# A nanobody against a helical face of a Sphingobium phage protein

The site posed a mixed chemical problem: a shallow nonpolar patch, rich in alanine, lay among glutamates and other polar residues. A binder had to cover the patch while giving its polar neighbors partners in place of water. The target was an HK97 gp10 family phage protein from Sphingobium, possibly a single domain of it, and the binder was a nanobody. All structures and binding changes described here were computed predictions rather than measurements.

Target sequence: MAKVDLSKFIDNSLKAEFEAKPYDISKDRSKLTARLEAALAQFTSNGNVKGPKLWKAKNGVVEFKAAVNGVDLTINGSTTNYIPESQFEPFLNALIEATNEGAFDTVFAAGAAAPAKTSGASKQKRNVSEASRLNIRVGGFRRGGKTDAEIRKQLTREGVDKAAIEAAIAYKRPGR

Starting nanobody: EVQLVESGGGLVQAGGSLRLSCVASGIASMKGLLAWYRQPPGNERDWVATIGRSVIGYADSVKGRFTVSRDNAKNTLYLQMNSLEPEDTATYYCWDHRNRIWGQGTLVTVSS

The predicted pose of the binder on its target:
């Protein structure tokens, strides 16, 4: 037999830790606050300032969704939120302050463990709760023309719990 | 206490130029989102220009004539106003979105 067992000293899964870059939370906070600042500038200039499309206003209500490094933010349990138009500027200021106080640091830290590349929309759903994922999926099915019955059948085939399906179908502004 | 102090207003002939300054003191910082607003006599405040870390923008009525800039070392926001028209007559205010503070205003009067 080989008299020395070298394998007891070796763990090649540690390659990832060897290659890991130091994480700097302040840069992710700055990325998010810069995007929120741009949204604030867009809103207070009635759209004259160009920037990322994080919001749109309709019927006195603002629809808001943000992501950093391809990770959607969950606010109040949802990645898409609805704010009265009169409250949107205070909302953005509060969100900037919350970001600087660390409200999203755990989301940033989870994103830093992901493969290093420029973020795209396809990465944002890893940090979304299951309920939020279902709400997003149901919205997409409806935009694609599916009825609620078709959505139920599709999600049932995928093994989604019936209570979760009904909650996602019921999720929307009251009276939508 | 944070304060914003505007200066550089005055009487100017149509077609002329002025440069407004806004100096921050106290805990105020020129690093965040800053804006110029103006209030024509008898009217509401109107947005003029915004500058932030990654954004800059102008109201349609001033594009090409006004330039906003800042000097972080001097804690100063500037508004360069060229090709002034009588419709530019207003009290000009700077606004600090971070601290939610208005300056006291500086009057610009453009005569024809």
């Amino acid at each position: 037999m080989a008299k020395v067992d070298l394998s007891k000293f070796i763990d090649n899964s540690l390659k990832a830790e060897f290659e890991a870059k130091p994480y700097d939370i302040s840069k992710d906070r700055s990325k998010l606050t810069a995007r929120l600042e741009a949204a604030l500038a867009q809103f207070t200039s009635n759209g004259n300032v160009k920037g990322p499309k994080l919001w749109k206003a309709k019927n006195g209500v603002v629809e808001f969704k943000a992501a950093v490094n391809g990770v959607d933010l969950t606010i109040n349990g949802s990645t898409t939120n609805y704010i009265p138009e009169s409250q949107f500027e205070p909302f953005l200021n509060a969100l900037i302050e919350a970001t600087n106080e660390g409200a999203f640091d755990t989301v940033f830290a989870a994103g830093a463990a992901a493969p290093a590349k420029t973020s795209g929309a396809s990465k944002q759903k890893r940090n979304v709760s299951e309920a939020s994922r279902l709400n997003i999926r149901v919205g997409g099915f409806r935009r694609g023309g599916k009825t609620d019955a078709e959505i139920r059948k599709q999600l049932t085939r995928e093994g989604v719990d019936k209570a979760a399906i009904e909650a996602a179908i019921a999720y929307k502004r009251p009276g939508r | 206490e944070v304060q914003l102090v505007e200066s550089g207003g005055g009487l100017v002939q149509a077609g002329g130029s002025l440069r407004l300054s806004c100096v921050a003191s106290g805990i105020a910082s020129m690093k965040g989102l800053l804006a110029w607003y103006r209030q024509p006599p008898g009217n509401e405040r109107d947005w003029v220009a915004t500058i932030g870390r990654s954004v800059i923008g102008y109201a349609d009525s001033v594009k090409g004539r006004f330039t906003v800039s800042r000097d972080n070392a001097k804690n100063t926001l500037y508004l360069q106003m060229n090709s002034l028209e009588p419709e530019d007559t207003a009290t000009y205010y700077c606004w600090d979105h971070r601290n939610r503070i208005w300056g006291q205003g500086t009057l610009v009067t453009v005569s024809s």

Residues were numbered sequentially along each chain, not by an antibody scheme. Each design was compared with the parent, the best design up to that point.

Initially, the nanobody's CDR1 and CDR2 loops lay against the target helix bearing Glu37 and Ala41. Its framework Trp47 covered target Ser45, Asn48 and Val49, and its CDR3 reached target Glu89 on another helix.

## CDR1 and CDR2 along the Glu37 helix

The first design changed CDR2 glycine 52, which grazed target Glu37, to alanine. Our calculations indicated that this disfavored complex formation. Alanine likewise only grazed Glu37, and binder Thr50 gained contact with target Ala41. These contacts did not explain the decline, and the parent was kept.

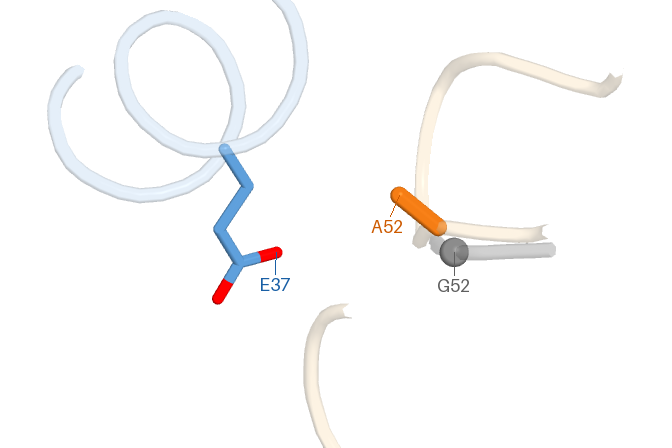
Glycine 52 to alanine beside target Glu37, with the old side chain gray, the new one orange and target residues blue. These views use one predicted model apiece and draw its polar contacts as dashes; the text follows the consensus of the predictions, so the two can differ.

The binder was next altered at CDR1 alanine 28, which had no persistent target contact, by mutation to threonine. Predicted binding showed essentially no net effect. Threonine also stayed clear of the target, probably explaining the indifference, and was not retained.

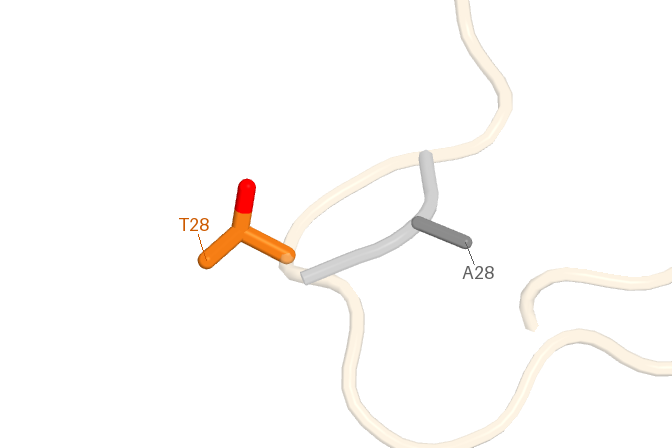
Alanine 28 to threonine, with the old binder laid onto the new pose and no target residue near enough to draw.

Glycine 52 to alanine was then paired with arginine 53 to serine. The glycine bordered target Glu37, while the arginine formed a salt bridge and backbone hydrogen bond with it, hydrogen-bonded to target Thr33 and lay against Thr33 and Ala34. Grafting both onto the parent greatly loosened its predicted grip, leaving no reliable placement. Since Ala52 alone had cost less, losing arginine's reach and charge probably added to the damage.

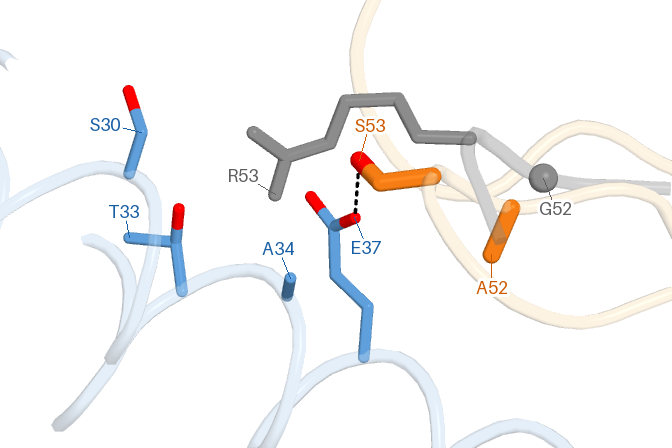
Arginine 53 to serine with glycine 52 to alanine, near target Ser30, Thr33, Ala34 and Glu37.

Another design combined leucine 33 to tyrosine with arginine 53 to asparagine. The CDR1 leucine had rested against target Glu37, Leu40 and Ala41, and the arginine had engaged target Thr33, Ala34 and Glu37. Under this variant, interaction was predicted to be strongly disfavored, and the binding geometry was uncertain. Crowding by tyrosine or loss of the salt bridge could have been responsible; the two were not separated.

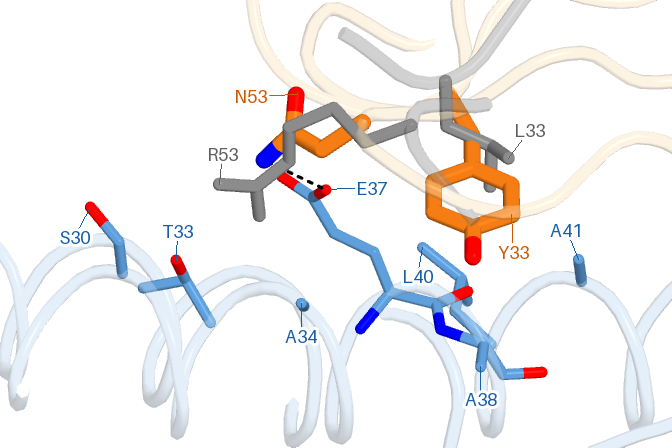
Leucine 33 to tyrosine and arginine 53 to asparagine, with target residues including Thr33, Glu37, Leu40 and Ala41.

The next entry changed valine 55 to proline and alanine 59 to glycine. The valine had contacted target Ala38 and Val49, and the alanine had brushed target Asn48. The calculations marked a large regression from the parent, with no dependable complex. Proline restricts a backbone and glycine frees it, so either might have distorted CDR2.

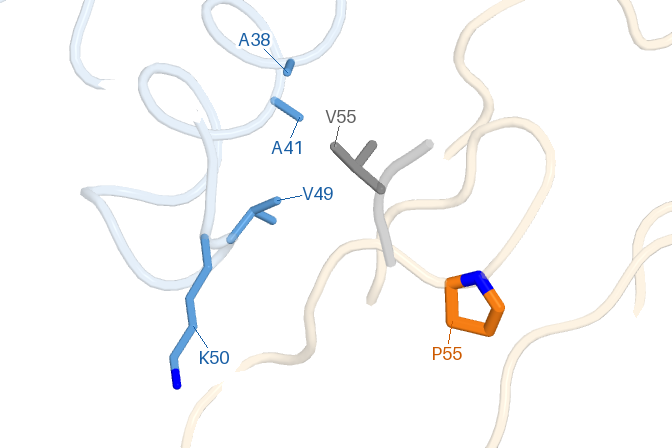
Valine 55 to proline, laid onto the parent's pose, near target Ala38, Ala41, Val49 and Lys50.

## CDR3 at Glu89 and CDR2 at Glu37

CDR3 histidine 97, which lay against target Leu40 and Thr44 and hydrogen-bonded to target Glu89, was mutated to serine. Our calculations indicated that this favored complex formation, and the design became the parent. Serine bonded to Glu89 and, through both side chain and backbone, to target Asn93. Binder Tyr37 gained a hydrogen bond to the backbone of target Thr44, and binder Ser54 bonded to target Glu37, while binder Arg53 withdrew partly from target Thr33 and Ala34. The smaller residue seemingly let the whole nanobody reseat.

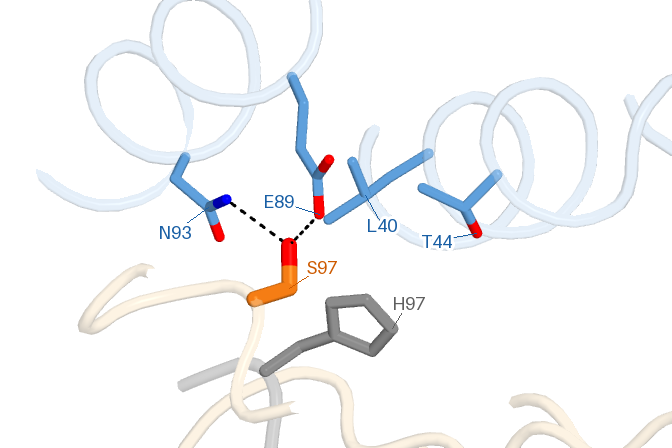
Histidine 97 to serine among target Leu40, Thr44, Glu89 and Asn93.

This parent was changed by glycine 52 to alanine, at a position still only skirting target Glu37. What followed was an enhancement of predicted binding, and Ala52 was carried forward. Its own contact stayed marginal, but binder Ser54 settled against target Ala34. Binder Arg53 traded its backbone bond to Glu37 for a salt bridge, and binder Leu33 lost touch with that glutamate. A mutation that had been unfavorable with His97 thus helped with Ser97, perhaps by stiffening a loop that now sat differently.

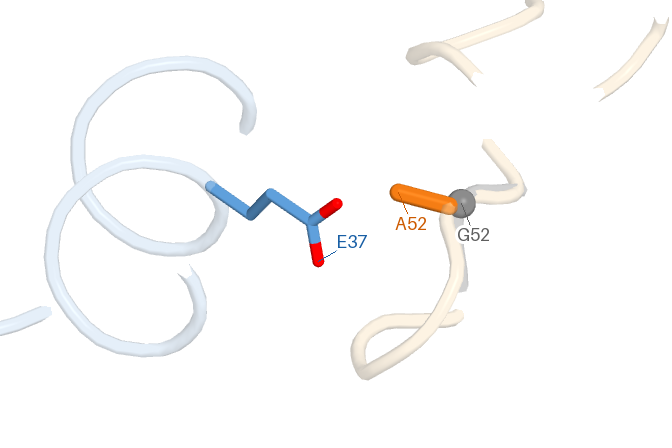
Glycine 52 to alanine in the Ser97 background, beside target Glu37.

## The center of the interface and its flanking loops

Threonine 50, in light contact with target Ala41 and Thr44, was replaced by aspartate. This graft sharply weakened the parent's predicted hold, and no trustworthy orientation emerged. A carboxylate beside this uncharged surface would probably have lost water without finding a countercharge.

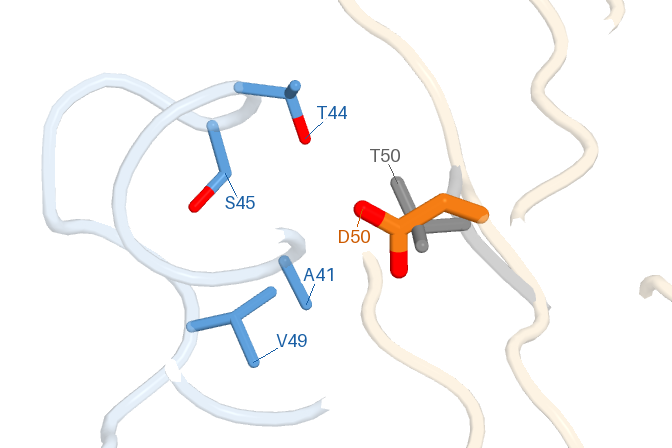
Threonine 50 to aspartate, laid onto the parent's pose, near target Ala41, Thr44, Ser45 and Val49.

Serine 54, which touched target Ala34 and bonded to target Glu37 through backbone and side chain, was mutated to glycine. Interaction was computed to be strongly disfavored in this variant. Glycine held no lasting contact. Binder Arg53 took over the Ala34 contact and backbone bond but lost its salt bridge, and binder Tyr37 lost its bond to target Thr44. A side chain here probably helped both to cover the helix and to hold the turn in shape.

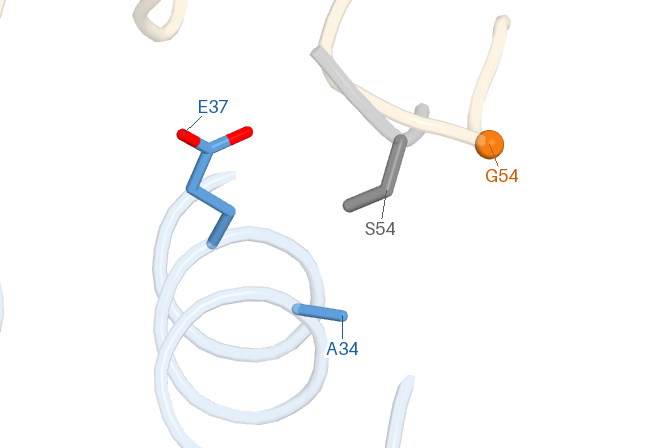
Serine 54 to glycine beside target Ala34 and Glu37.

The following entry was tryptophan 95 to lysine, replacing a CDR3 ring that lay against and hydrogen-bonded to target Glu89. The prediction fell far below the parent. Lysine formed a salt bridge with Glu89, but binder Ser54 lost its hold on target Ala34 and Glu37. An ion pair apparently could not replace the support of a rigid aromatic ring.

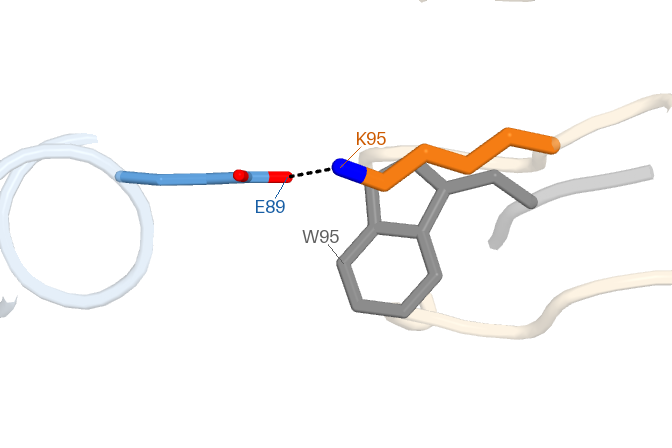
Tryptophan 95 to lysine next to target Glu89.

Valine 55, by now resting against target Ala41, was changed to glutamine. Our calculations indicated that this strongly disfavored complex formation. Glutamine reached target Ala38, Ala41 and Val49, yet binder Ser54 again came away from the helix. The longer, polar side chain probably suited this nonpolar patch poorly and displaced its neighbor.

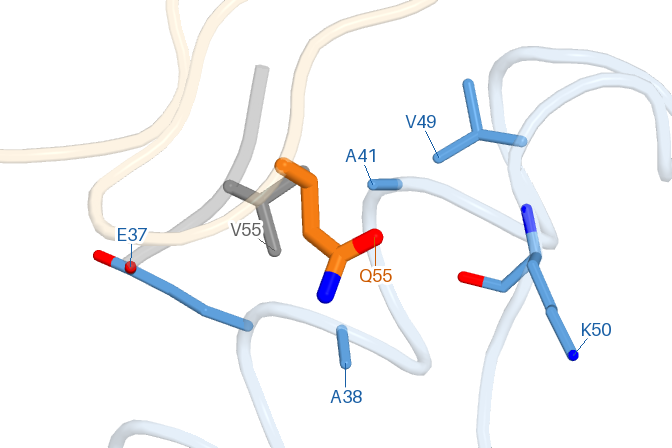
Valine 55 to glutamine near target Glu37, Ala38, Ala41, Val49 and Lys50.

The binder was then mutated from arginine 98 to serine, at a CDR3 position only fleetingly in contact with target Asn93 and Glu97. The predicted consequence was severe impairment. Serine merely brushed Asn93, binder Tyr37 lost its bond to target Thr44, and binder Ser54 lost part of its hold. The arginine's charge may have mattered near these glutamates more than its sparse contacts suggested.

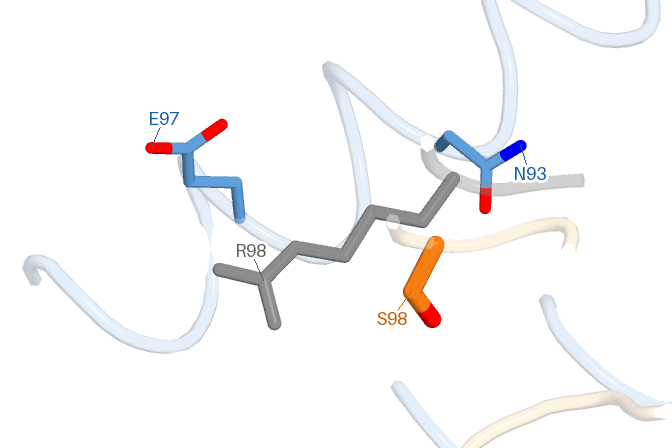
Arginine 98 to serine near target Asn93 and Glu97.

Glycine 57 to valine was combined with serine 97 to glutamate. The glycine had skimmed target Val49, and the serine had bonded to target Glu89 and Asn93. Together they greatly loosened the modelled grip, and the nanobody could not be placed with confidence. Repulsion between the new glutamate and Glu89 was plausible, although crowding at position 57 could also have contributed.

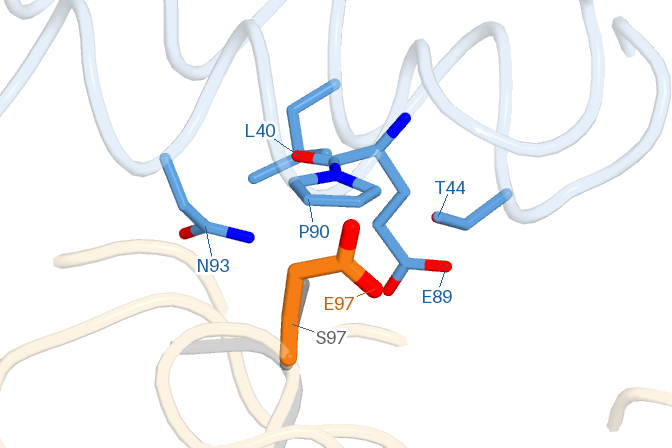
Serine 97 to glutamate, laid onto the parent's pose, among target Leu40, Thr44, Glu89, Pro90 and Asn93.

## Positions facing Glu37, Glu89 and the nonpolar patch

One design carried both arginine 53 to histidine and tryptophan 95 to tyrosine. The arginine had hydrogen-bonded to target Thr33 and ion-paired with target Glu37, while the tryptophan had covered and bonded to target Glu89. Interaction was predicted to be favored, and this design became the parent. Histidine bonded to Glu37 through its backbone, tyrosine preserved both kinds of Glu89 contact, and binder Val55 left target Ala41. The salt bridge was therefore dispensable here, but the contacts did not explain the gain, and neither mutation could be credited alone.

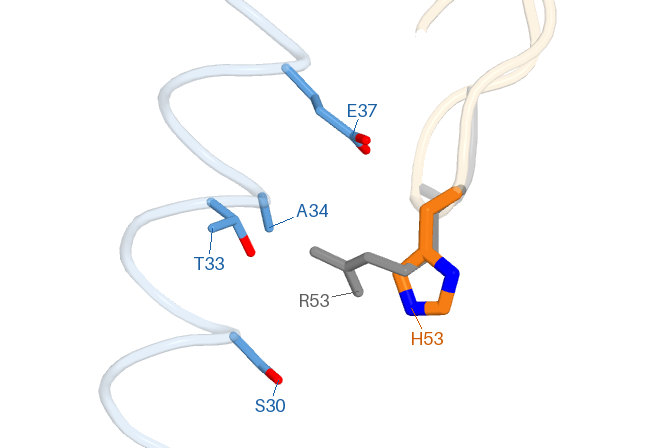
Arginine 53 to histidine near target Ser30, Thr33, Ala34 and Glu37.

Next came leucine 33 to asparagine with serine 54 to threonine. The leucine had covered target Leu40 and Ala41, and the serine had engaged target Ala34 and Glu37. This entry was computed to be a large regression, without a well-defined complex. An amide on the nonpolar patch was a likely liability, but threonine's branching might also have disturbed the turn.

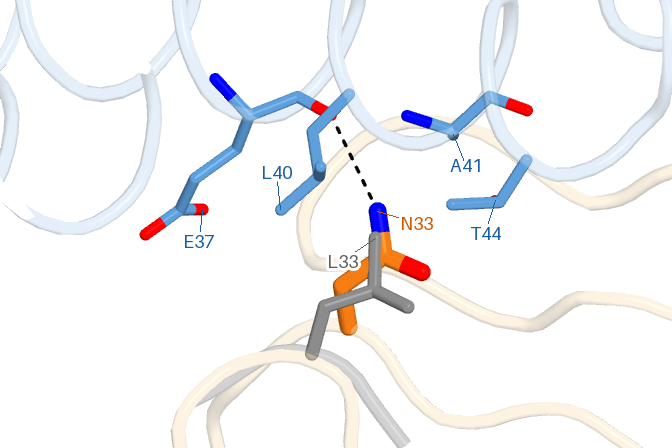
Leucine 33 to asparagine near target Glu37, Leu40, Ala41 and Thr44.

Glycine 57, at the fringe of target Val49, was mutated to isoleucine. Our calculations indicated that this disfavored complex formation, and the parent was kept. Isoleucine did make nonpolar contact with Val49, so the cost may have come from forcing a branched residue onto a backbone suited to glycine.

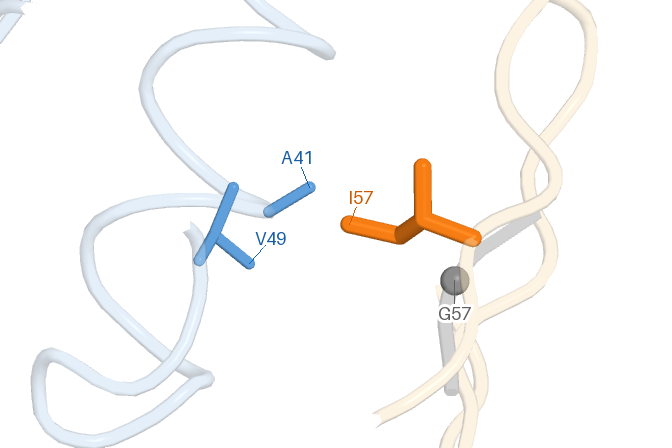
Glycine 57 to isoleucine near target Ala41 and Val49.

The binder was also changed by serine 54 to tyrosine, removing a side chain that touched target Ala34 and bonded to target Glu37. Predicted binding was about the same, and serine was retained. Tyrosine spread over target Ser30, Thr33, Ala34 and Glu37 and kept the backbone bond. Its broader contact probably offset the lost side-chain hydrogen bond.

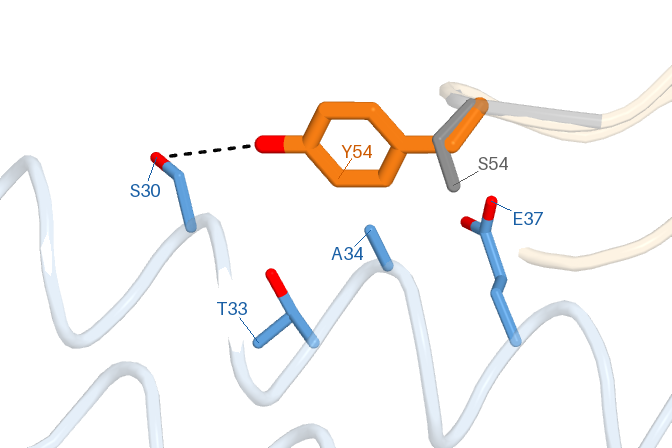
Serine 54 to tyrosine along target Ser30, Thr33, Ala34 and Glu37.

Histidine 53 to glutamate was paired with tyrosine 95 to tryptophan. The histidine's backbone had bonded to target Glu37, and the tyrosine had covered and bonded to target Glu89. Grafting the pair onto the parent greatly weakened its predicted grip and left the arrangement unresolved. Tryptophan had been accommodated in earlier parents, making an acid beside Glu37 the likelier cause, though it was not tested alone.

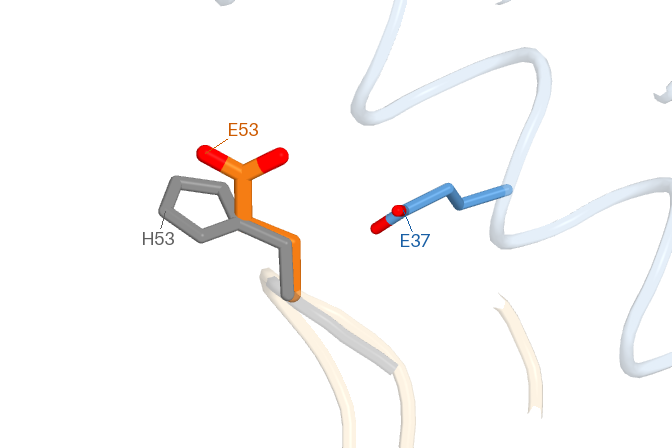
Histidine 53 to glutamate, laid onto the parent's pose, beside target Glu37.

## The interface as a whole

The best design carried glycine 52 to alanine, arginine 53 to histidine, tryptophan 95 to tyrosine and histidine 97 to serine. It was predicted to bind far better than the starting nanobody, with a confidently modelled interface.

Final nanobody: EVQLVESGGGLVQAGGSLRLSCVASGIASMKGLLAWYRQPPGNERDWVATIAHSVIGYADSVKGRFTVSRDNAKNTLYLQMNSLEPEDTATYYCYDSRNRIWGQGTLVTVSS

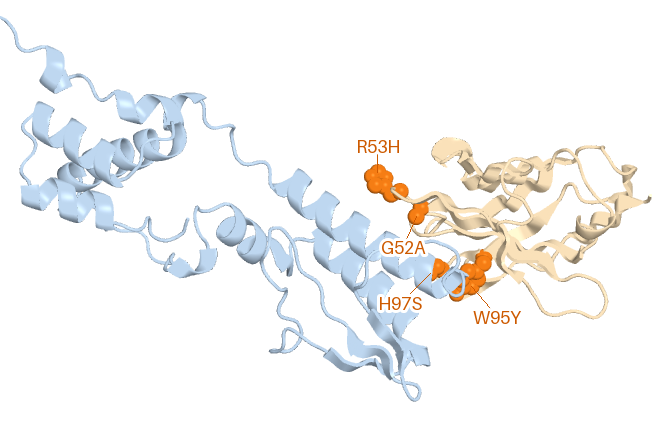
The final complex, with the target pale blue, the binder pale orange and side chains differing from the start as orange spheres.

Over the target's nonpolar patch, the predictions favored keeping compact hydrophobic side chains: binder Leu33 against target Leu40 and Ala41, and binder Val55 against target Ala38. In the framework, which was not varied, Trp47 covered target Ser45, Asn48 and Val49, and Tyr37 bonded to the backbone of target Thr44.

At target Glu37, they favored backbone hydrogen bonds from binder positions 53 and 54, with serine or tyrosine at 54 also covering target Ala34. Alanine at 52 was preferred only once Ser97 was present.

On the other helix, they favored an aromatic hydrogen-bond donor at binder position 95 against target Glu89, and a small polar residue at 97 bridging target Glu89 and Asn93. Arginine was preferred at 98, where it finally formed a salt bridge with target Glu97, while binder Arg100 rested against target Pro90.

The predictions argued against aspartate at binder position 50, glycine at 54, glutamine at 55, a bulky branched residue at 57, lysine at 95 and serine at 98. Less certainly, because they appeared only in paired mutations, they argued against acids at 53 or 97 facing the target's glutamates. An added contact was no advantage in itself, particularly when it came with the loss of CDR2's hold on the Glu37 helix.